# A minibinder against a Bacillaceae PilZ domain protein

## The starting design

The starting design was an 82-residue minibinder that lay against a PilZ domain-containing protein from Bacillaceae, mainly through its first and fourth helices. All structures and outcomes described here are computed predictions that no experiment has verified.

Target sequence: MLYKRNEYFRYTFEEPFKATFRLIKDASETSPEEISKKGNCKMIDISPKGVKMYSELFIAIDKLNHVELQFQLDETPMQIIGEFIWSRRQKEGFEYGVRLMGDEVSESLIISELKSRRKKELELKK

Starting binder sequence: QSEIFFKFLTEKFGKYLPNGQREKFKKKLQKINSIFDGNKFTESNRKEVEKLMKEIRKLFPGNPKIFEELEEHFQFAMFLYQ

Co-folded model of the target and the binder:
């Protein structure tokens, strides 16, 4: 039960949460790996398996293989590889759905950091 | 997809320009869009985009931060379409 609840846990930020990303084109036999400069985004929600993010930057998600997301939910900075699943135009930018491709360690870290963050948020509201 | 990018840039950055310069901006973006709609970037195509970006810079005198913001969009677009 707790394991399945943790896998389906989706945290929605009260305010879009600052993060950064780098776009990745995987190496091939004829080309080396290419990694973009750092871009800014904001996470709208997060779970151990995915992120919905917003950016003013246009990303043609069918032109790349992976994305690296960099964020710090509580005390531990994280860098997680993901894959764009969908994009949607917004008034001033774009929303993107990203599937996280981390291992069980990174998924557990996301969960523990979100629990610690929520606990601190509840303490401050008192 | 390049048409979505072009329309977005026109709307987002064109608002900082007078109507006459906005049409110049739109026309230059259309030229860049046609290069993006082509195929793989050649060195010649890259140089043409860079030339057009220098021309666009002249439309934003006295506001280098707005042009720097626009240039960032093109840096990511160039990465994606190469």

On helix 4, F76 rested against target F21, L23, K37, G39 and L57. F79 lay between target L23 and K25, on a strand, and the E34–S36 loop, while L80 met target L23, I59, A60 and L64. Backbone hydrogen bonds tied this end of the binder to target K25.

On helix 1, F5 touched target F58, and F8 covered target R89, G93 and F94. Binder E11 and K12 formed salt bridges with target R89 and E56, respectively.

## Trial 1: F79W

With F79W, predicted binding deteriorated. Binder F79 had packed against target L23, K25 and E34–S36, with a backbone hydrogen bond to K25. The tryptophan variant could not be placed reliably, leaving no contacts to compare. The larger ring may have been hard to accommodate with the binder's other residues as they stood. The starting design remained the running best.

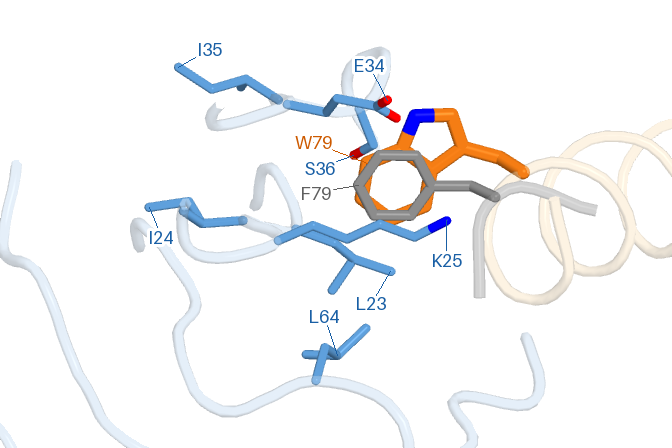
Binder F79W near target L23, K25, E34–S36 and L64, with the old side chain in gray, the new one in orange and target residues in blue. The close-ups each come from a single predicted structure, whose polar contacts are dashed; a bond that most other predictions lack is treated as absent in the text.

## Trial 2: F79H

In the presence of F79H, modelled binding appeared greatly diminished. Histidine is smaller and more polar than phenylalanine, and might cover target L23 and I35 less well. This variant also lacked a trustworthy pose, however, so the cause remained uncertain. The edit was dropped.

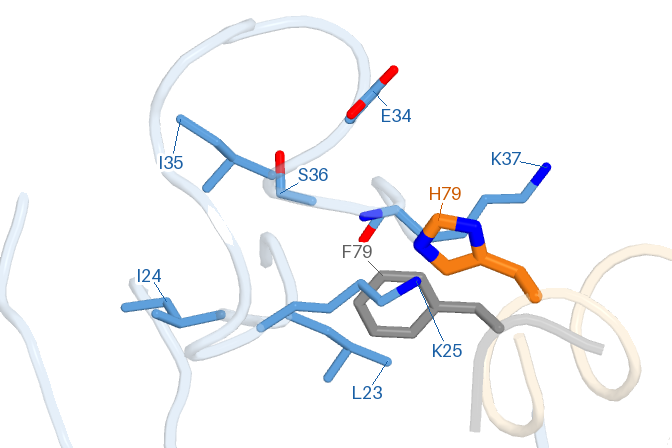
Binder F79H beside target L23–K25 and E34–K37.

## Trial 3: F79Q

Relative to the running best, F79Q neither raised nor lowered the predicted affinity appreciably. Glutamine only grazed target L23, S36 and K37, giving up the phenylalanine's broad packing. Binder Q1 gained packing against target D62, but the binder's F8, E72 and Q75 lost contacts with target G93, L57 and K37, respectively.

The contacts did not explain why so much could be lost at so little cost, but the result cautioned against treating a ring here as essential. F79 was retained.

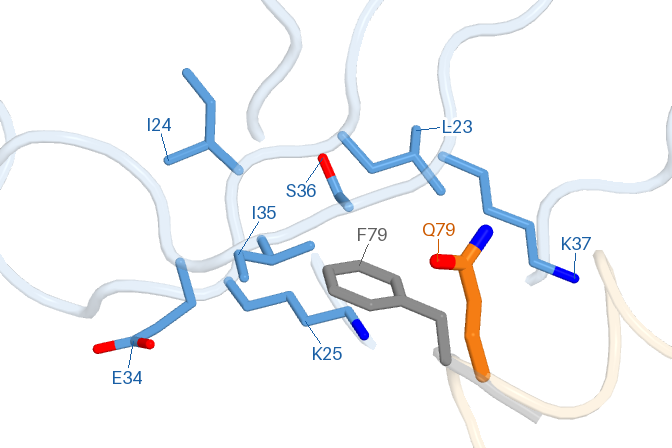
Binder F79Q with target L23–K25 and the E34–K37 loop.

## Trial 4: E11K

The takeaway for E11K was weaker computed binding. On binder helix 1, E11 had formed a salt bridge with target R89, whereas lysine found no lasting partner. Binder E72 also lost touch with target L57. The charge reversal probably accounted for the decline, since it removed an attraction and put a positive group near an arginine. E11 stayed.

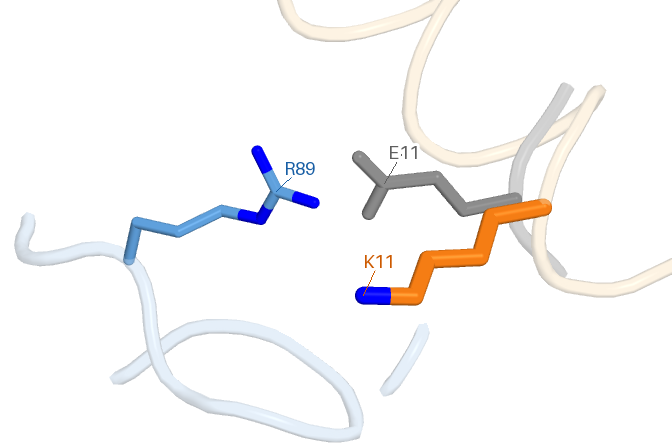
Binder E11K next to target R89.

## Trial 5: L80F

With L80F in place, predicted binding appeared essentially unaffected. Phenylalanine packed against the same target residues as leucine (L23, I59, A60 and L64), although the backbone hydrogen bond to target K25 disappeared. Binder F8 picked up target E92 and binder F79 reached target L64, while binder E72 left target L57. The site seemed to tolerate extra hydrophobic bulk without rewarding it, and the edit was not kept.

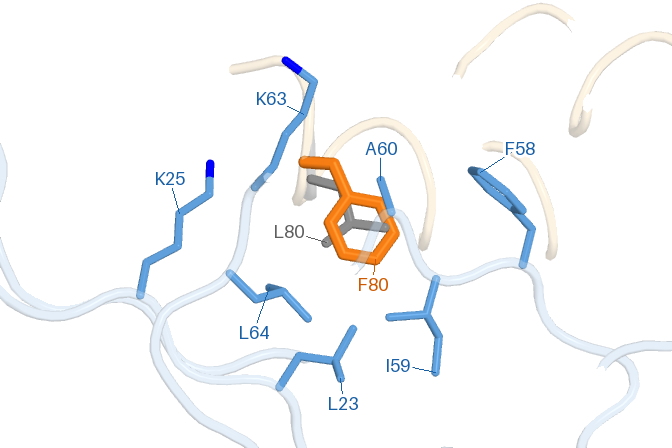
Binder L80F among target L23, K25, F58–A60, K63 and L64.

## Trial 6: Q1L

Q1L left the expected affinity about level with the running best. At the binder's N-terminus, glutamine had hydrogen-bonded to target D62. Leucine's side chain cannot make that bond, and it only brushed target F58. A bond at an exposed chain end competes with water, which may be why losing it mattered little. Q1 was retained.

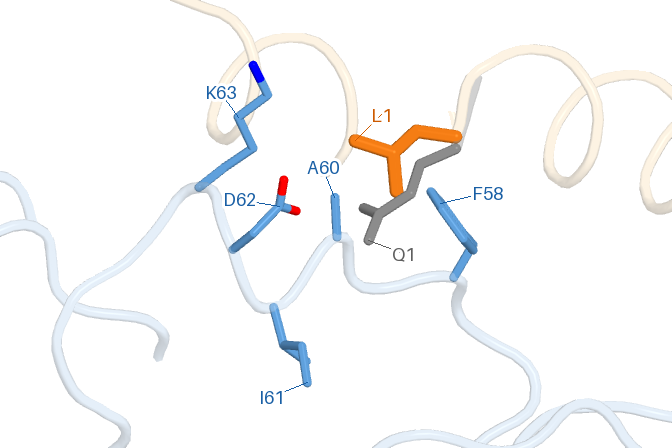
Binder Q1L near target F58 and A60–K63.

## Trial 7: K15I

For K15I, the prediction was that binding deteriorated. K15, on binder helix 1, had made only glancing contact with target E92, and isoleucine made no steady contact at all. Helix 4 contacts also shifted: H73, F76 and F79 gained target E56, I59 and K37, respectively, while E72, Q75 and F76 lost target L57, K37 and G39.

Lysine may have supplied a loose attraction to the target's glutamate, and β-branched isoleucine is less suited to a helix, but the contacts gave no clear cause. The edit was discarded.

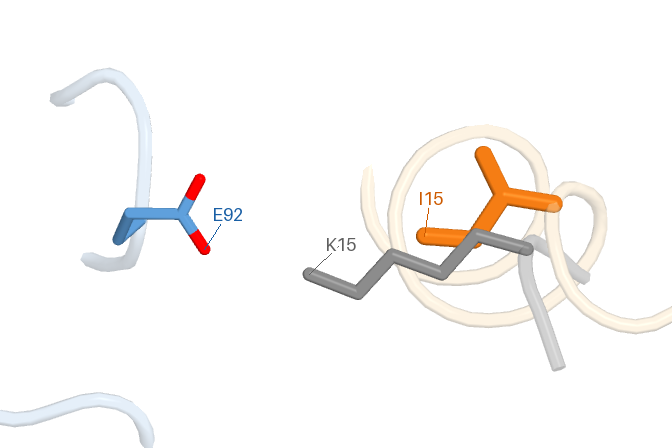
Binder K15I and target E92.

## Trial 8: A77F

In the presence of A77F, modelled binding appeared enhanced. The alanine on binder helix 4 had made no consistent contact with the target. Phenylalanine reached target F58, a loop residue that binder F5 had touched from the start, and no other contact was lost. Burying more of this aromatic side chain was the likely benefit. The A77F design became the running best.

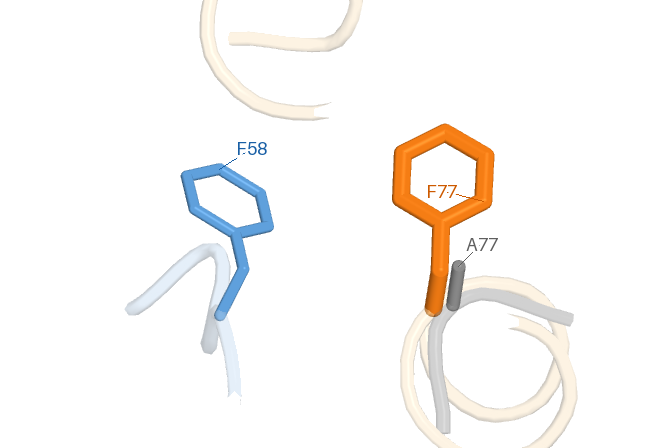
Binder A77F beside target F58.

## Trial 9: H73F

Relative to the new running best, H73F sharply lowered the predicted affinity. In that design, binder H73 packed against target L57 and hydrogen-bonded to the backbone of target E56. The variant yielded no dependable pose. Phenylalanine has no ring nitrogen for such a bond, so it may have crowded a polar backbone group without satisfying it. H73 was kept.

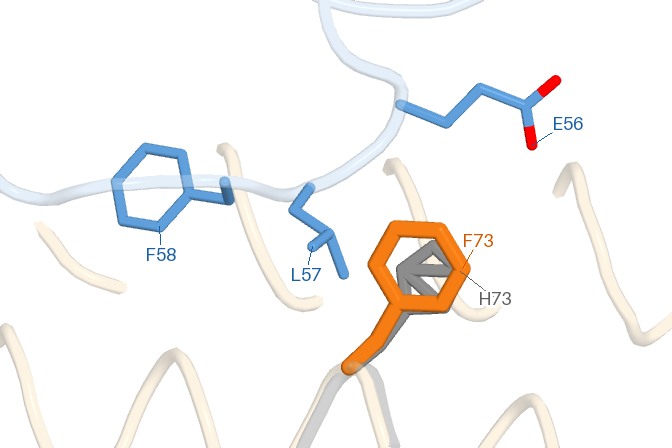
Binder H73F, laid onto the earlier design's pose, with target E56, L57 and F58.

## Trial 10: F79I

The takeaway for F79I was poorer predicted binding. Isoleucine kept the backbone hydrogen bond to target K25, but of the residues phenylalanine had covered, it packed only against target S36. Binder Q75 lost its hydrogen bond to target K37, and binder F76 lost target K37 and G39, while binder K12 gained a salt bridge with target E92.

The shorter, branched side chain may have fitted poorly, although lost packing could not be the whole explanation, since glutamine had been tolerated in the starting design. The edit was set aside.

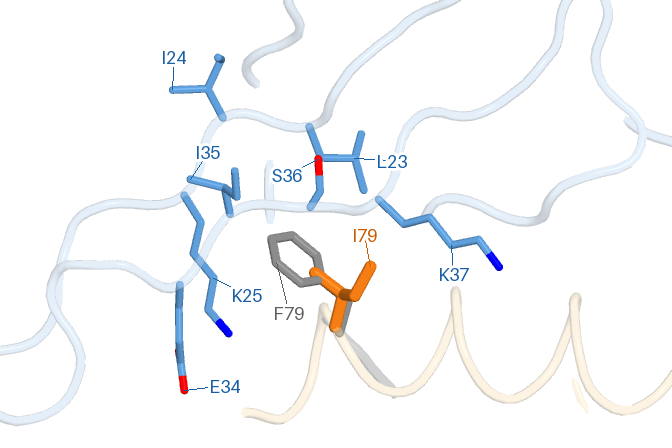
Binder F79I shown with target L23–K25 and E34–K37.

## Trial 11: F79L

With F79L, computed binding appeared severely diminished. Leucine touched only target K37, losing both the phenylalanine's packing and the backbone bond to target K25. Binder Q75 and F76 lost target K37 and G39, respectively. On helix 1, F8 gained target E92, and K12 switched its salt bridge from target E56 to E92.

These distant changes suggested that the binder had shifted as a whole. Hydrophobicity alone was apparently not enough at position 79, and the running best was unchanged.

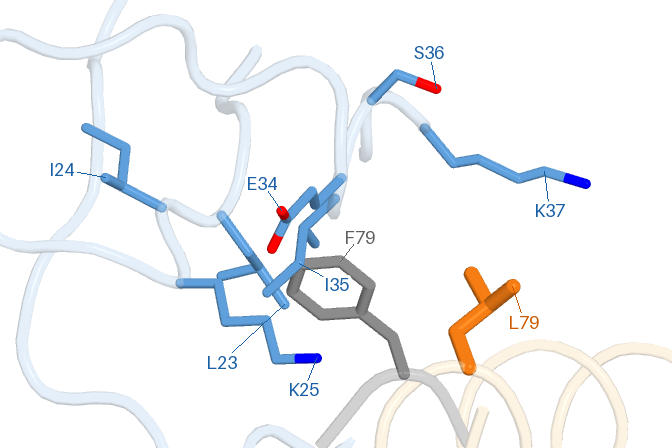
Binder F79L near target L23–K25 and the E34–K37 loop.

## Trial 12: L80Q

L80Q raised the predicted affinity above that of the running best. Leucine had packed against target L23, I59, A60 and L64. Glutamine still touched L23 and L64, and its amide added hydrogen bonds to the backbone of target F58 and A60. Binder Y81 gained packing on target A60, while binder F76 lost target G39.

The site had looked hydrophobic, but its loop also offered polar backbone groups that neither leucine nor phenylalanine could satisfy. Glutamine probably succeeded by serving both features. The running best now carried A77F+L80Q.

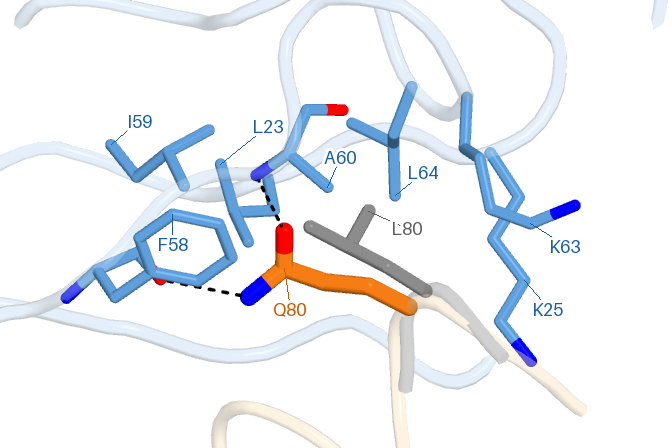
Binder L80Q with target L23, K25, F58–A60, K63 and L64.

## Trial 13: K7L

For K7L, predicted binding held steady. Neither lysine nor leucine at this helix 1 position made a persistent contact with the target, so the change in charge and hydrophobicity seemed to have little to act on. The edit was not carried forward.

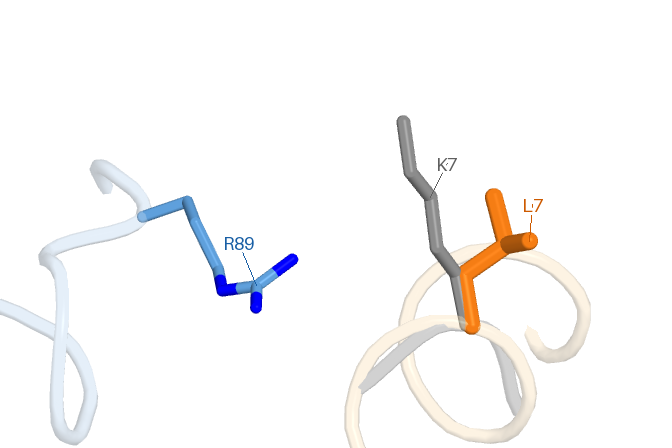
Binder K7L in the vicinity of target R89.

## Trial 14: Q80K

In the presence of Q80K, modelled binding appeared much diminished. Lysine packed against target A60, K63 and L64, but lost target L23 and both of glutamine's hydrogen bonds to the loop backbone. Binder Y81 came away from target A60 and K63, although binder F76 regained target G39.

Leucine and phenylalanine had been tolerated without those bonds, so the charge was a likely further penalty: it sat among hydrophobic residues and beside target K63, another lysine. Q80 stayed.

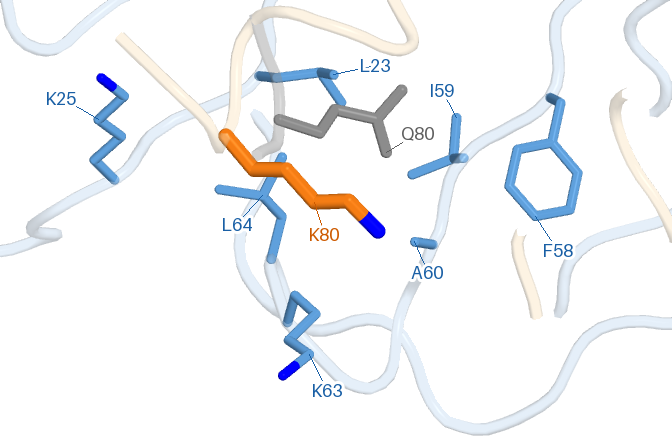
Binder Q80K among target L23, K25, F58–A60, K63 and L64.

## Trial 15: Q1K

Relative to the running best, Q1K made little difference to the expected affinity. Binder Q1 had rested against target D62. Lysine only skimmed target F58 and D62, forming no salt bridge despite the nearby acid. Together with Q1L, this suggested that the terminal side chain contributed little. The edit was not kept.

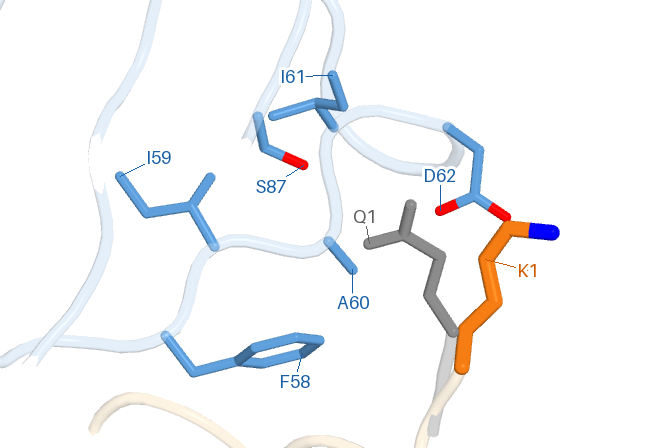
Binder Q1K near target F58–D62 and S87.

## Trial 16: F79W

The takeaway for F79W, made this time on the A77F+L80Q design, was improved predicted binding. Binder F79 had packed against target L23, K25, I35 and S36. Tryptophan kept all of these and the backbone bond to K25, and extended to target E34 and L64, spanning the strand and both neighbouring loops.

The same edit had hurt the starting design. A77F and L80Q may have seated helix 4 in a way that accommodated the larger ring, but no variant showed whether one or both were needed. The edit was kept.

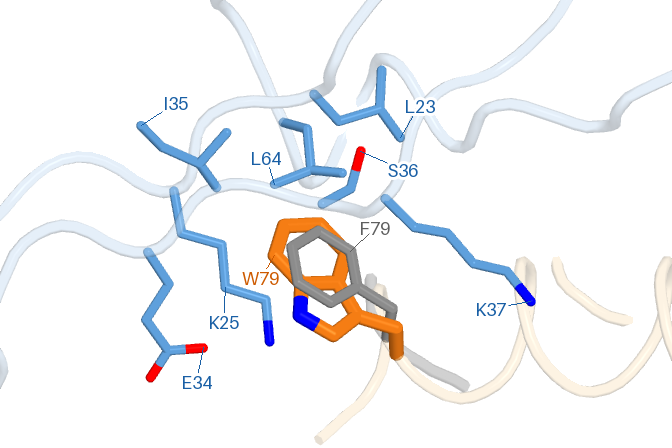
Binder F79W with target L23, K25, E34–K37 and L64.

## The final design

The best design overall carried A77F+F79W+L80Q, all on helix 4. It was predicted to bind far better than the starting design, with a confidently modelled interface.

Final binder sequence: QSEIFFKFLTEKFGKYLPNGQREKFKKKLQKINSIFDGNKFTESNRKEVEKLMKEIRKLFPGNPKIFEELEEHFQFFMWQYQ

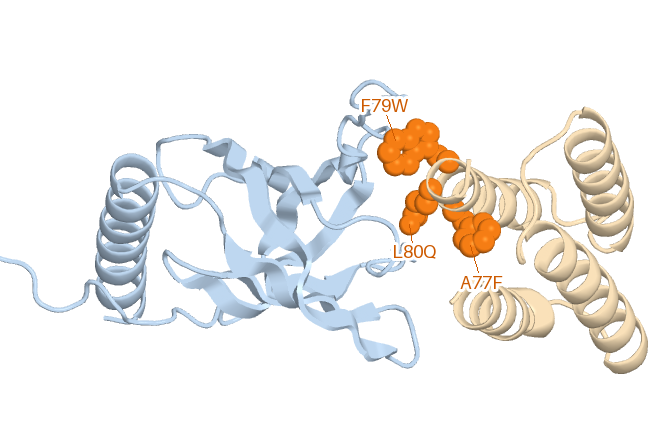
The whole final complex, with the target in pale blue, the binder in pale orange and the side chains of A77F, F79W and L80Q as orange spheres.

## What this target wants from a binder

The predictions favored a helix that combined aromatic packing with well-placed hydrogen bonds. Binder F76, never varied, covered target F21, L23 and L57, and a phenylalanine at binder position 77 covered target F58. Position 80 did best with glutamine, a neutral side chain able to touch target L23 and L64 while bonding to the F58–A60 backbone. With F77 and Q80 present, position 79 favored tryptophan, between target L23, K25, L64 and the E34–S36 loop. An edit that fails in one background can therefore deserve another trial once its neighbours change.

On helix 1, the predictions favored keeping an acid at position 11, opposite target R89, and lysine over isoleucine at 15. Binder F5, F8 and K12 kept partners on the target but were not tested, and positions 1 and 7 were indifferent to the edits tried.

The models argued against lysine at binder positions 11 and 80, against histidine, isoleucine or leucine at 79, and against phenylalanine in place of H73, which sat beside the target's E56 backbone.